Target, a DUF4871 domain-containing protein from Bacillaceae: MQNIDWEVSETFNSGSYVMRGLPEKIGLIDAPFKKSIVKKYMWHFWGDIPDGELTVLAIREGSNEIVPALIVPSPEEERFVWTYDSPGGPNNGADASLPSNMQLDKKGKWALLVYLGEKYFDNIVVEVN

Starting nanobody (VHH): QVQLQESGGGTVQPGGSLKLSCSAAPERTSSLKQMGWFRQAPGQEREFVAGILLTFDFTYYADSVKGRFTISRDNAMNAVYLQMNSVKAEDTAVYYCAASDGAVDLRKAEDVEYWGQGTQVTVSS

A model of the two together, with the target as the first chain:
Amino acid sequence: MQNIDWEVSETFNSGSYVMRGLPEKIGLIDAPFKKSIVKKYMWHFWGDIPDGELTVLAIREGSNEIVPALIVPSPEEERFVWTYDSPGGPNNGADASLPSNMQLDKKGKWALLVYLGEKYFDNIVVEVN
Amino acid sequence: QVQLQESGGGTVQPGGSLKLSCSAAPERTSSLKQMGWFRQAPGQEREFVAGILLTFDFTYYADSVKGRFTISRDNAMNAVYLQMNSVKAEDTAVYYCAASDGAVDLRKAEDVEYWGQGTQVTVSS
């Protein structure tokens, strides 16, 4: 089990954006998370970045349940997935970047546990309102 | 082509326990990402019970079984198990092993790529 620090991740500047995460490691362009709202978020990665697909395991503070957070479009309905595309090249001051849609269905603090190529990379704690 | 074989079904008293098994063949050519269990009671649609992300050993459950059922895997045997504890009459159903090569969450039967043939579980007083 990853050791989660349940303080909302700090913000920092990269390129022309404010990001939330860990400077020089991982960040999302900072944007609100609202309960049960699908929105596009821009992932950014720095350093020694494993090759492979993005997997996000989401857990809410006080919960034992790990749930998917990534959303893919579908003609009939949007679908939760565990794993999405591989990160692309440098962008916004980061060594790699990747957009993804996400949805979190309950209010509170959430840890987004990030794996790249099935290797744990880091986590970001966000507040869902 | 993946074939799933269930075993371990049978009759159990309310409050009792039962362990179901599912093995995938051929073991060495399998590229499965997820395995899980669905169930179907008479007159009902197949409903999700439990799933496991094989690479990550992460498990997830339907609300109706959370805390009572546990899915697990045997790394050496390419098999998954469903430990059913504190069973209720409502758990009576045919239990199907399910699997997928893909990343889509297995909570819907339509996202299952491979089905087993089913094993009956009967909870009777």

The site combined strands bearing the target's L57, R79, F80 and Y115 with loops bearing I66, P68, W82 and the acidic E53, E65 and E118. The starting nanobody laid L53, F56, F58 and Y60 of CDR2 against the hydrophobic residues, while CDR3 paired its backbone with target F80 and W82. Numbering runs sequentially along each chain, not by an antibody scheme.

All structures and binding outcomes here were computed, and none was tested by experiment. Each round altered the best design so far and was judged against it, and only improvements were carried forward.

## Round 1: positions 55 and 56

T55->R + F56->I made the nanobody a much better predicted binder, and both replacements were kept. In CDR2, the threonine had rested against target E118, whereas the longer, positive arginine also reached G117 and formed salt bridges with E53 and E118. The isoleucine retained target Y115 and E118 and traded T55 for L57. Binder F58 shifted from target Y115 to W82, and the backbone of binder V104 gained a hydrogen bond to W82, although binder K66 lost its salt bridge with target E65. Charge pairing and a better hydrophobic fit may each have contributed.

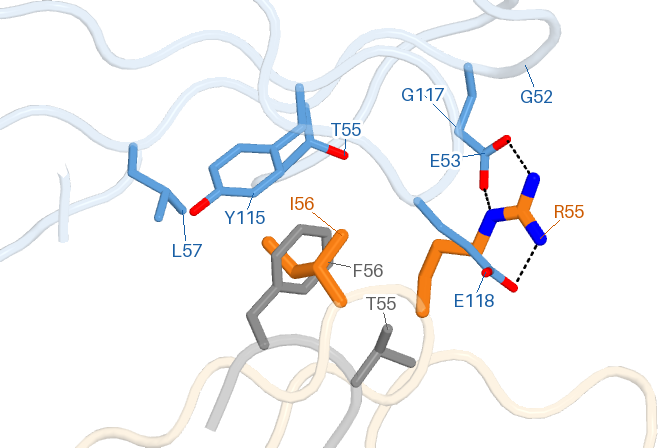
Binder T55->R and F56->I near target E53, L57, Y115 and E118, with old side chains gray, new ones orange and target residues blue. Throughout, dashed lines are the polar contacts of just the one model drawn; some don't hold up in repeat predictions, and the text doesn't count them.

## Round 2: positions 53 and 104

With L53->A + V104->S, the design was a far poorer predicted binder. Both original residues had engaged target W82, the leucine by packing and the valine through its backbone. The variant could not be placed reliably on the target. Both replacements removed hydrophobic bulk, a plausible cause, but their effects could not be separated.

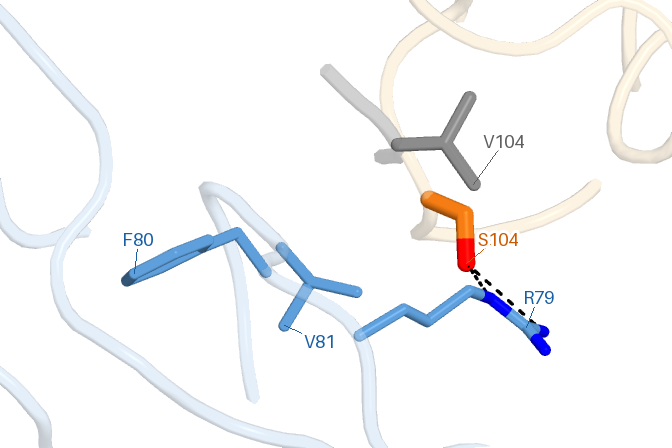
Binder V104->S beside target R79, F80 and V81.

## Round 3: positions 56 and 103

I56->T + A103->P also gave a far poorer predicted binder. The smaller, polar threonine held only target Y115, giving up L57 and E118. In CDR3, the proline preserved the backbone pairing with target W82 and added contact with V81, but neighboring binder V104 lost its hydrogen bond to W82. A thinner hydrophobic contact or a stiffened loop could have been responsible.

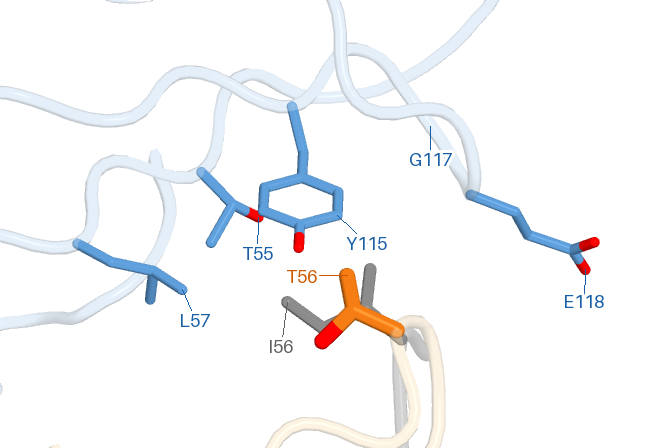
Binder I56->T among target T55, L57, Y115 and E118.

## Round 4: positions 56 and 58

A poorer predicted binder came from I56->V + F58->V. Valine at 56 reached only target Y115, and valine at 58 kept L57 but lost I66 and W82. The hydrogen bond from binder V104 disappeared too. Both side chains were still hydrophobic, which suggested that this surface needed enough bulk to span it as well.

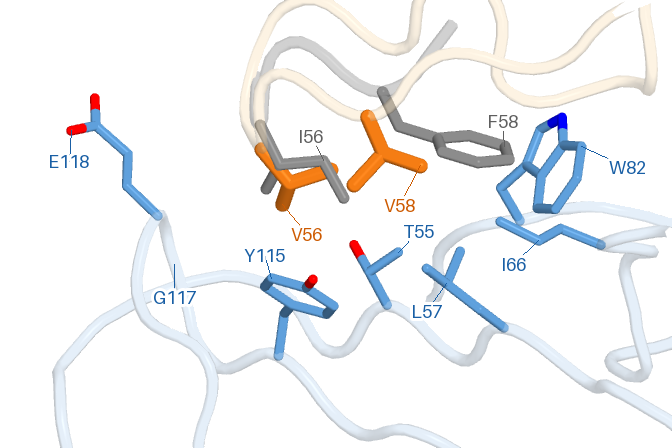
Binder I56->V and F58->V against target L57, I66, W82 and Y115.

## Round 5: positions 53 and 55

After L53->W + R55->H, the nanobody was a much poorer predicted binder. No dependable binding geometry emerged. Tryptophan may have been too large for the leucine's place beside target W82, while histidine lacked the reach and steady charge that arginine had offered to target E53 and E118. Neither explanation could be confirmed.

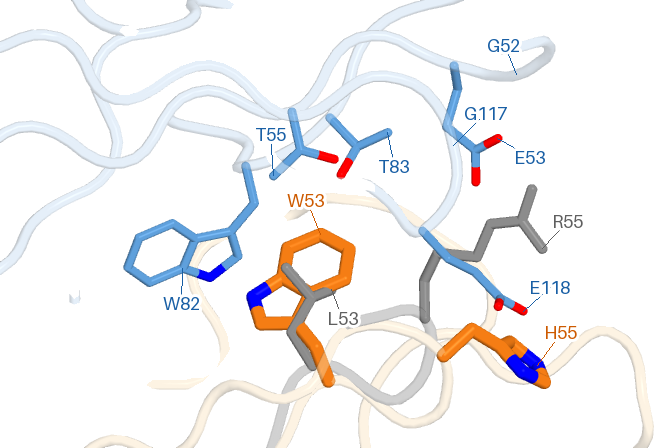
Binder L53->W and R55->H near target E53, W82 and E118, with the variant laid onto the earlier design's pose.

## Round 6: positions 34 and 103

Q34->K + A103->P produced a far poorer predicted binder. The CDR1 glutamine had only grazed target W82, and the lysine found no lasting partner. This time the proline lost the backbone pairing with W82. Further along CDR3, binder V104 lost its hydrogen bond, D105 left target P68, and R107 released the backbone of target I66. Proline restricts backbone shape and has no amide hydrogen, so it may have unsettled the loop, though the lysine could have shared the blame.

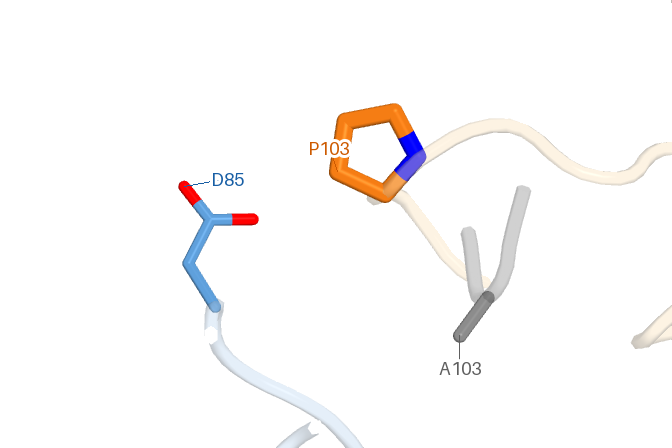
Binder A103->P near target D85, with the old binder laid onto the new pose.

## Round 7: positions 55 and 111

R55->Y + D111->L left the design about as good a predicted binder as before, and neither was adopted. The tyrosine gave up the arginine's salt bridges and instead lay against target T83, hydrogen-bonding to it. Binder K33 took up pairing with target E53. In CDR3, the leucine lost the aspartate's salt bridge to target R79. These charge pairs therefore seemed dispensable, or at least replaceable.

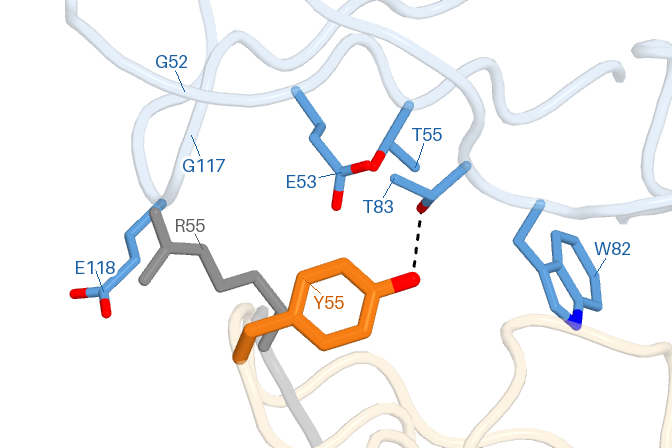
Binder R55->Y near target E53, T83 and E118.

## Round 8: positions 102 and 111

G102->E + D111->N yielded a better predicted binder, which became the best design so far. The glycine had made no consistent contact, but the glutamate formed a salt bridge with target R79. The neutral asparagine at 111 gave up that same partner and only brushed it. In effect, the negative charge moved along CDR3, perhaps to a position from which it met the arginine more comfortably.

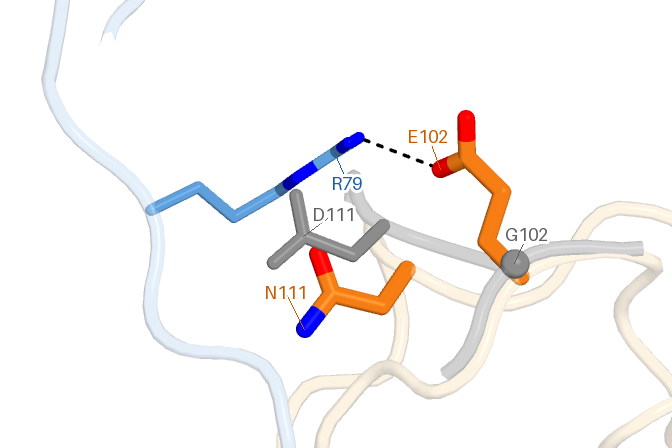
Binder G102->E and D111->N around target R79.

## Round 9: positions 58 and 108

The design carrying F58->I + K108->Y was a poorer predicted binder. The isoleucine touched target L57 and Y115 but lost I66 and W82, and binder R55 lost its salt bridge with target E118. Neither residue at CDR3 position 108 engaged the target consistently. The missing phenyl ring, broad enough to bridge separate hydrophobic side chains, was thus the likelier cause.

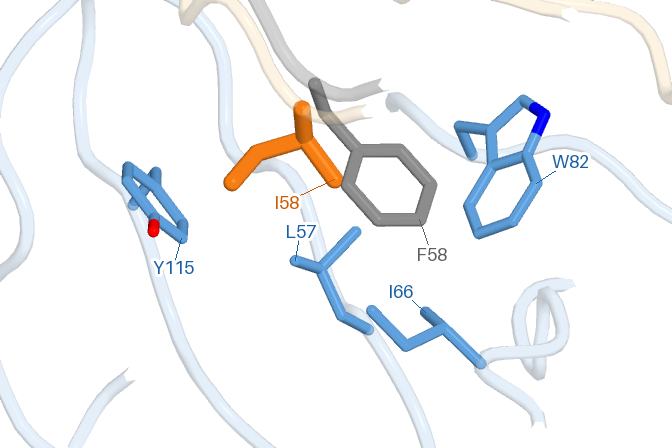
Binder F58->I among target L57, I66, W82 and Y115.

## Round 10: positions 56 and 105

I56->V + D105->S resulted in a much poorer predicted binder. Valine again kept only target Y115, although it is just one carbon smaller than isoleucine. The aspartate had sat against target P68, which the serine merely skimmed. Binder V104 and R107 lost their hydrogen bonds to target W82 and I66, respectively. Both CDR2 and CDR3 appeared to have loosened.

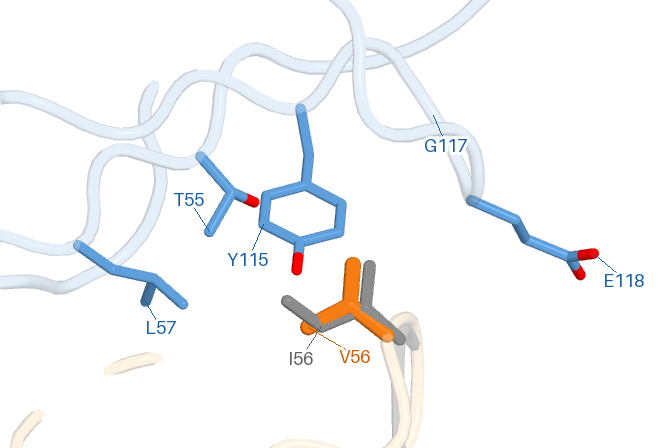
Binder I56->V near target L57, Y115 and E118.

## Round 11: positions 34 and 109

With Q34->I + A109->R, the nanobody became a better predicted binder, and both replacements were carried forward. The isoleucine in CDR1 made only glancing contact with target W82, as the glutamine had. Position 109 in CDR3 had no stable target partner before or after. The contacts did not explain the gain.

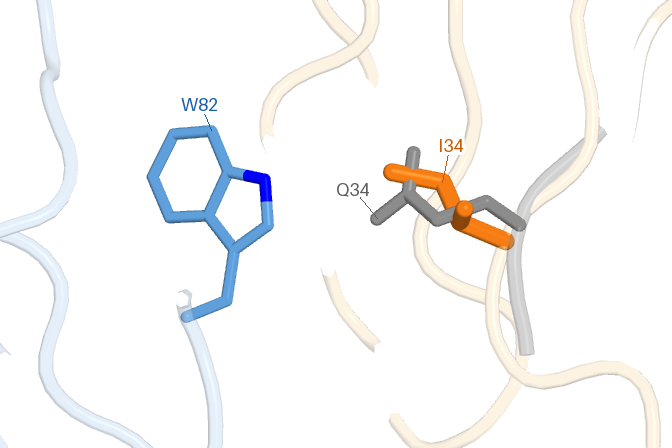
Binder Q34->I near target W82.

## Round 12: positions 56 and 58

A far poorer predicted binder followed from I56->D + F58->Y. The model could not settle on a reliable complex. Aspartate would have put a negative charge where isoleucine had met the hydrophobic target L57 and Y115 and the acidic E118, an unfavorable setting on both counts. Tyrosine added a hydroxyl to the ring that had lain against target I66 and W82, but its own effect remained unknown.

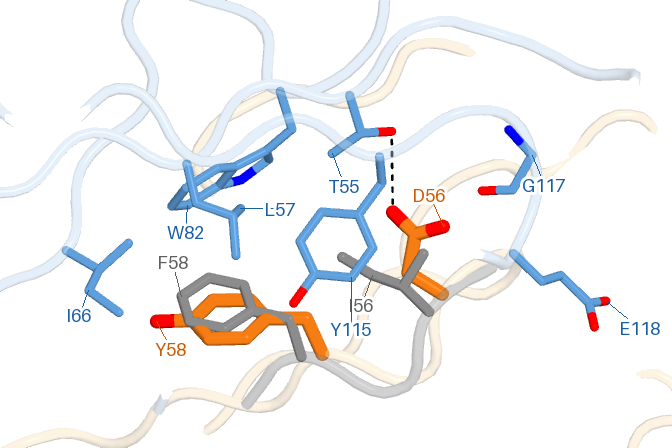
Binder I56->D and F58->Y near target L57, I66, W82, Y115 and E118.

## Round 13: positions 105 and 107

D105->S + R107->F made a poorer predicted binder. The arginine had formed a salt bridge with target E65 and a hydrogen bond to the backbone of I66. Phenylalanine could do neither and lay against target P68, while the serine moved from P68 to F80 and paired with its backbone. Binder V104 again lost its hydrogen bond. The new contacts apparently did not repay the loss of the polar ones.

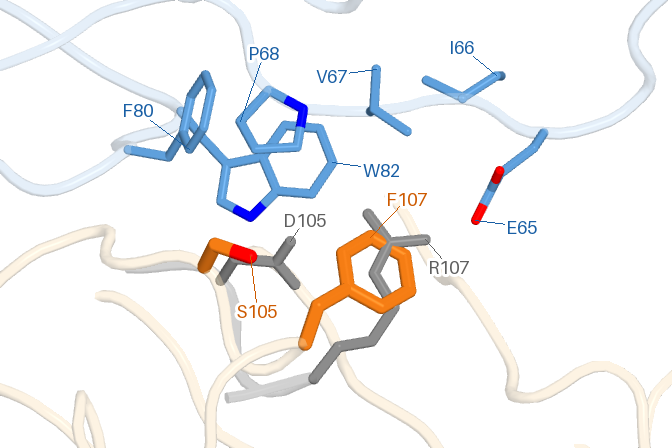
Binder D105->S and R107->F near target E65, I66, P68 and F80.

## Round 14: positions 53 and 108

L53->V + K108->N gave neither a better nor a poorer predicted binder, so the best design so far stood. Valine rested on target W82 as leucine had, and position 108 still had no regular partner. A medium-sized aliphatic side chain seemed sufficient at 53.

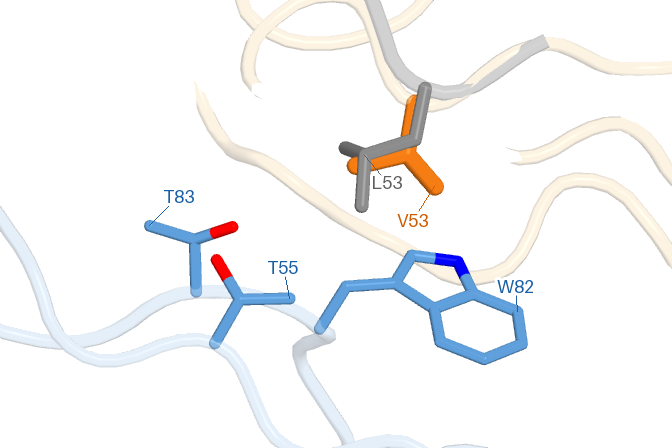
Binder L53->V beside target T55, W82 and T83.

## Round 15: positions 55 and 107

As a predicted binder, R55->Q + R107->K was roughly level with the best design so far, and it was set aside. The glutamine stayed against target G117 and E118 without salt bridges, while binder K33 again paired with target E53. The lysine kept the salt bridge to target E65 but not the hydrogen bond to I66. At 107, the positive charge may have mattered more than arginine's particular shape.

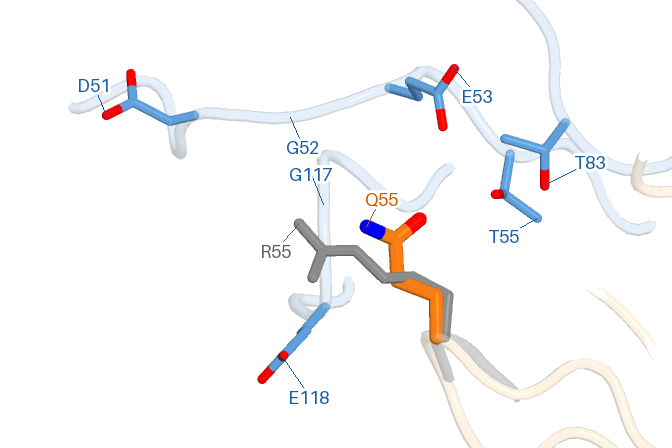
Binder R55->Q near target E53, G117 and E118.

## Round 16: positions 58 and 105

F58->L + D105->Y led to a poorer predicted binder. Leucine retained all of the phenylalanine's partners, target L57, I66 and W82. Tyrosine kept target P68, added F80 and W82, and paired with the F80 backbone. Yet binder V104 and R107 lost their hydrogen bonds, and A103 left target T83. The bulky tyrosine may have displaced CDR3, or leucine may have covered the same residues less closely.

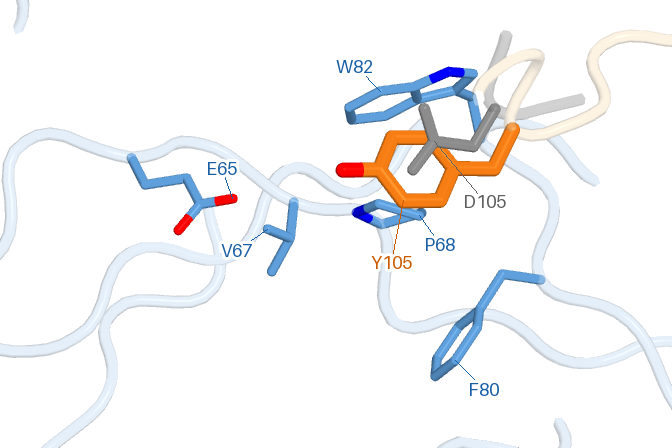
Binder D105->Y near target P68, F80 and W82.

## Round 17: positions 55 and 103

The variant with R55->S + A103->S was an essentially unchanged predicted binder and was not kept. The short serine at 55 made only slight contact with the target, and binder K33 once more paired with target E53, possibly compensating. Serine at 103 preserved the backbone pairing with target W82 and added a hydrogen bond to the backbone of T83. A small side chain on an unconstrained backbone seemed to suit that position.

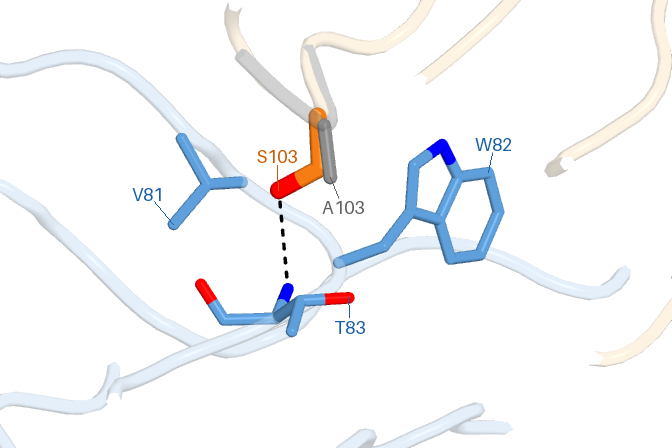
Binder A103->S beside target V81, W82 and T83.

## Round 18: positions 53 and 102

L53->Q + E102->D left a poorer predicted binder. The glutamine still lay against target W82 and gained a hydrogen bond to T83, but it brought a polar group to an aromatic surface. The aspartate, one carbon shorter than glutamate, lost the salt bridge with target R79. Having the same charge was apparently not enough without the reach, though either replacement could have caused the decline.

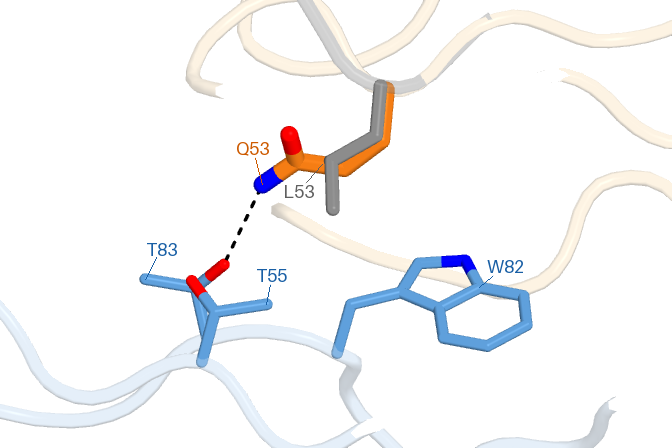
Binder L53->Q beside target T55, W82 and T83.

## What the predictions favor

The best design overall came from round 11 and carried Q34->I + T55->R + F56->I + G102->E + A109->R + D111->N. It was a far better predicted binder than the start, and its interface was modelled with confidence.

Final nanobody: QVQLQESGGGTVQPGGSLKLSCSAAPERTSSLKIMGWFRQAPGQEREFVAGILLRIDFTYYADSVKGRFTISRDNAMNAVYLQMNSVKAEDTAVYYCAASDEAVDLRKRENVEYWGQGTQVTVSS

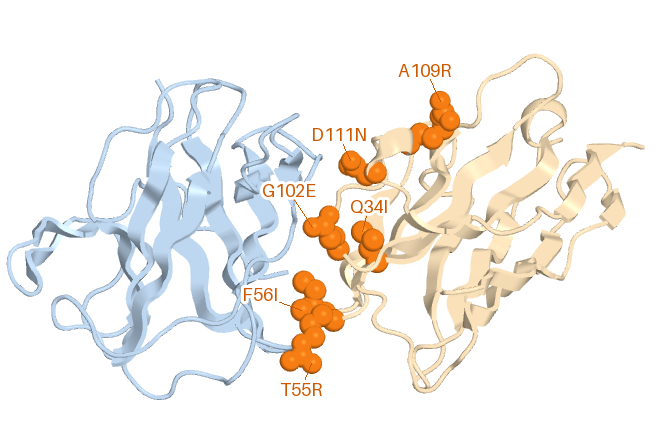
The whole final complex, with the target pale blue, the binder pale orange and the side chains that differ from the start as orange spheres.

Because replacements always came in pairs, preferences at single positions remained inferences. The predictions favored a hydrophobic CDR2 face over target L57, I66, W82 and Y115: leucine or valine at binder position 53, isoleucine at 56 and phenylalanine at 58, with Y60 alongside. Position 55 was permissive, since tyrosine, glutamine and serine each appeared in designs that matched their arginine-bearing parent.

In CDR3, they favored a glutamate at 102 to reach target R79, a small residue at 103, V104 and D105 left in place, and a positive side chain at 107 facing target E65. Every variant seen to lose the hydrogen bond from binder V104 to target W82 was a poorer predicted binder. The changes to avoid were smaller or polar residues at 56, alanine, tryptophan or glutamine at 53, loss of the aromatic ring at 58, proline at 103, and extra bulk at 105 that could disturb the hydrogen bonds of CDR3.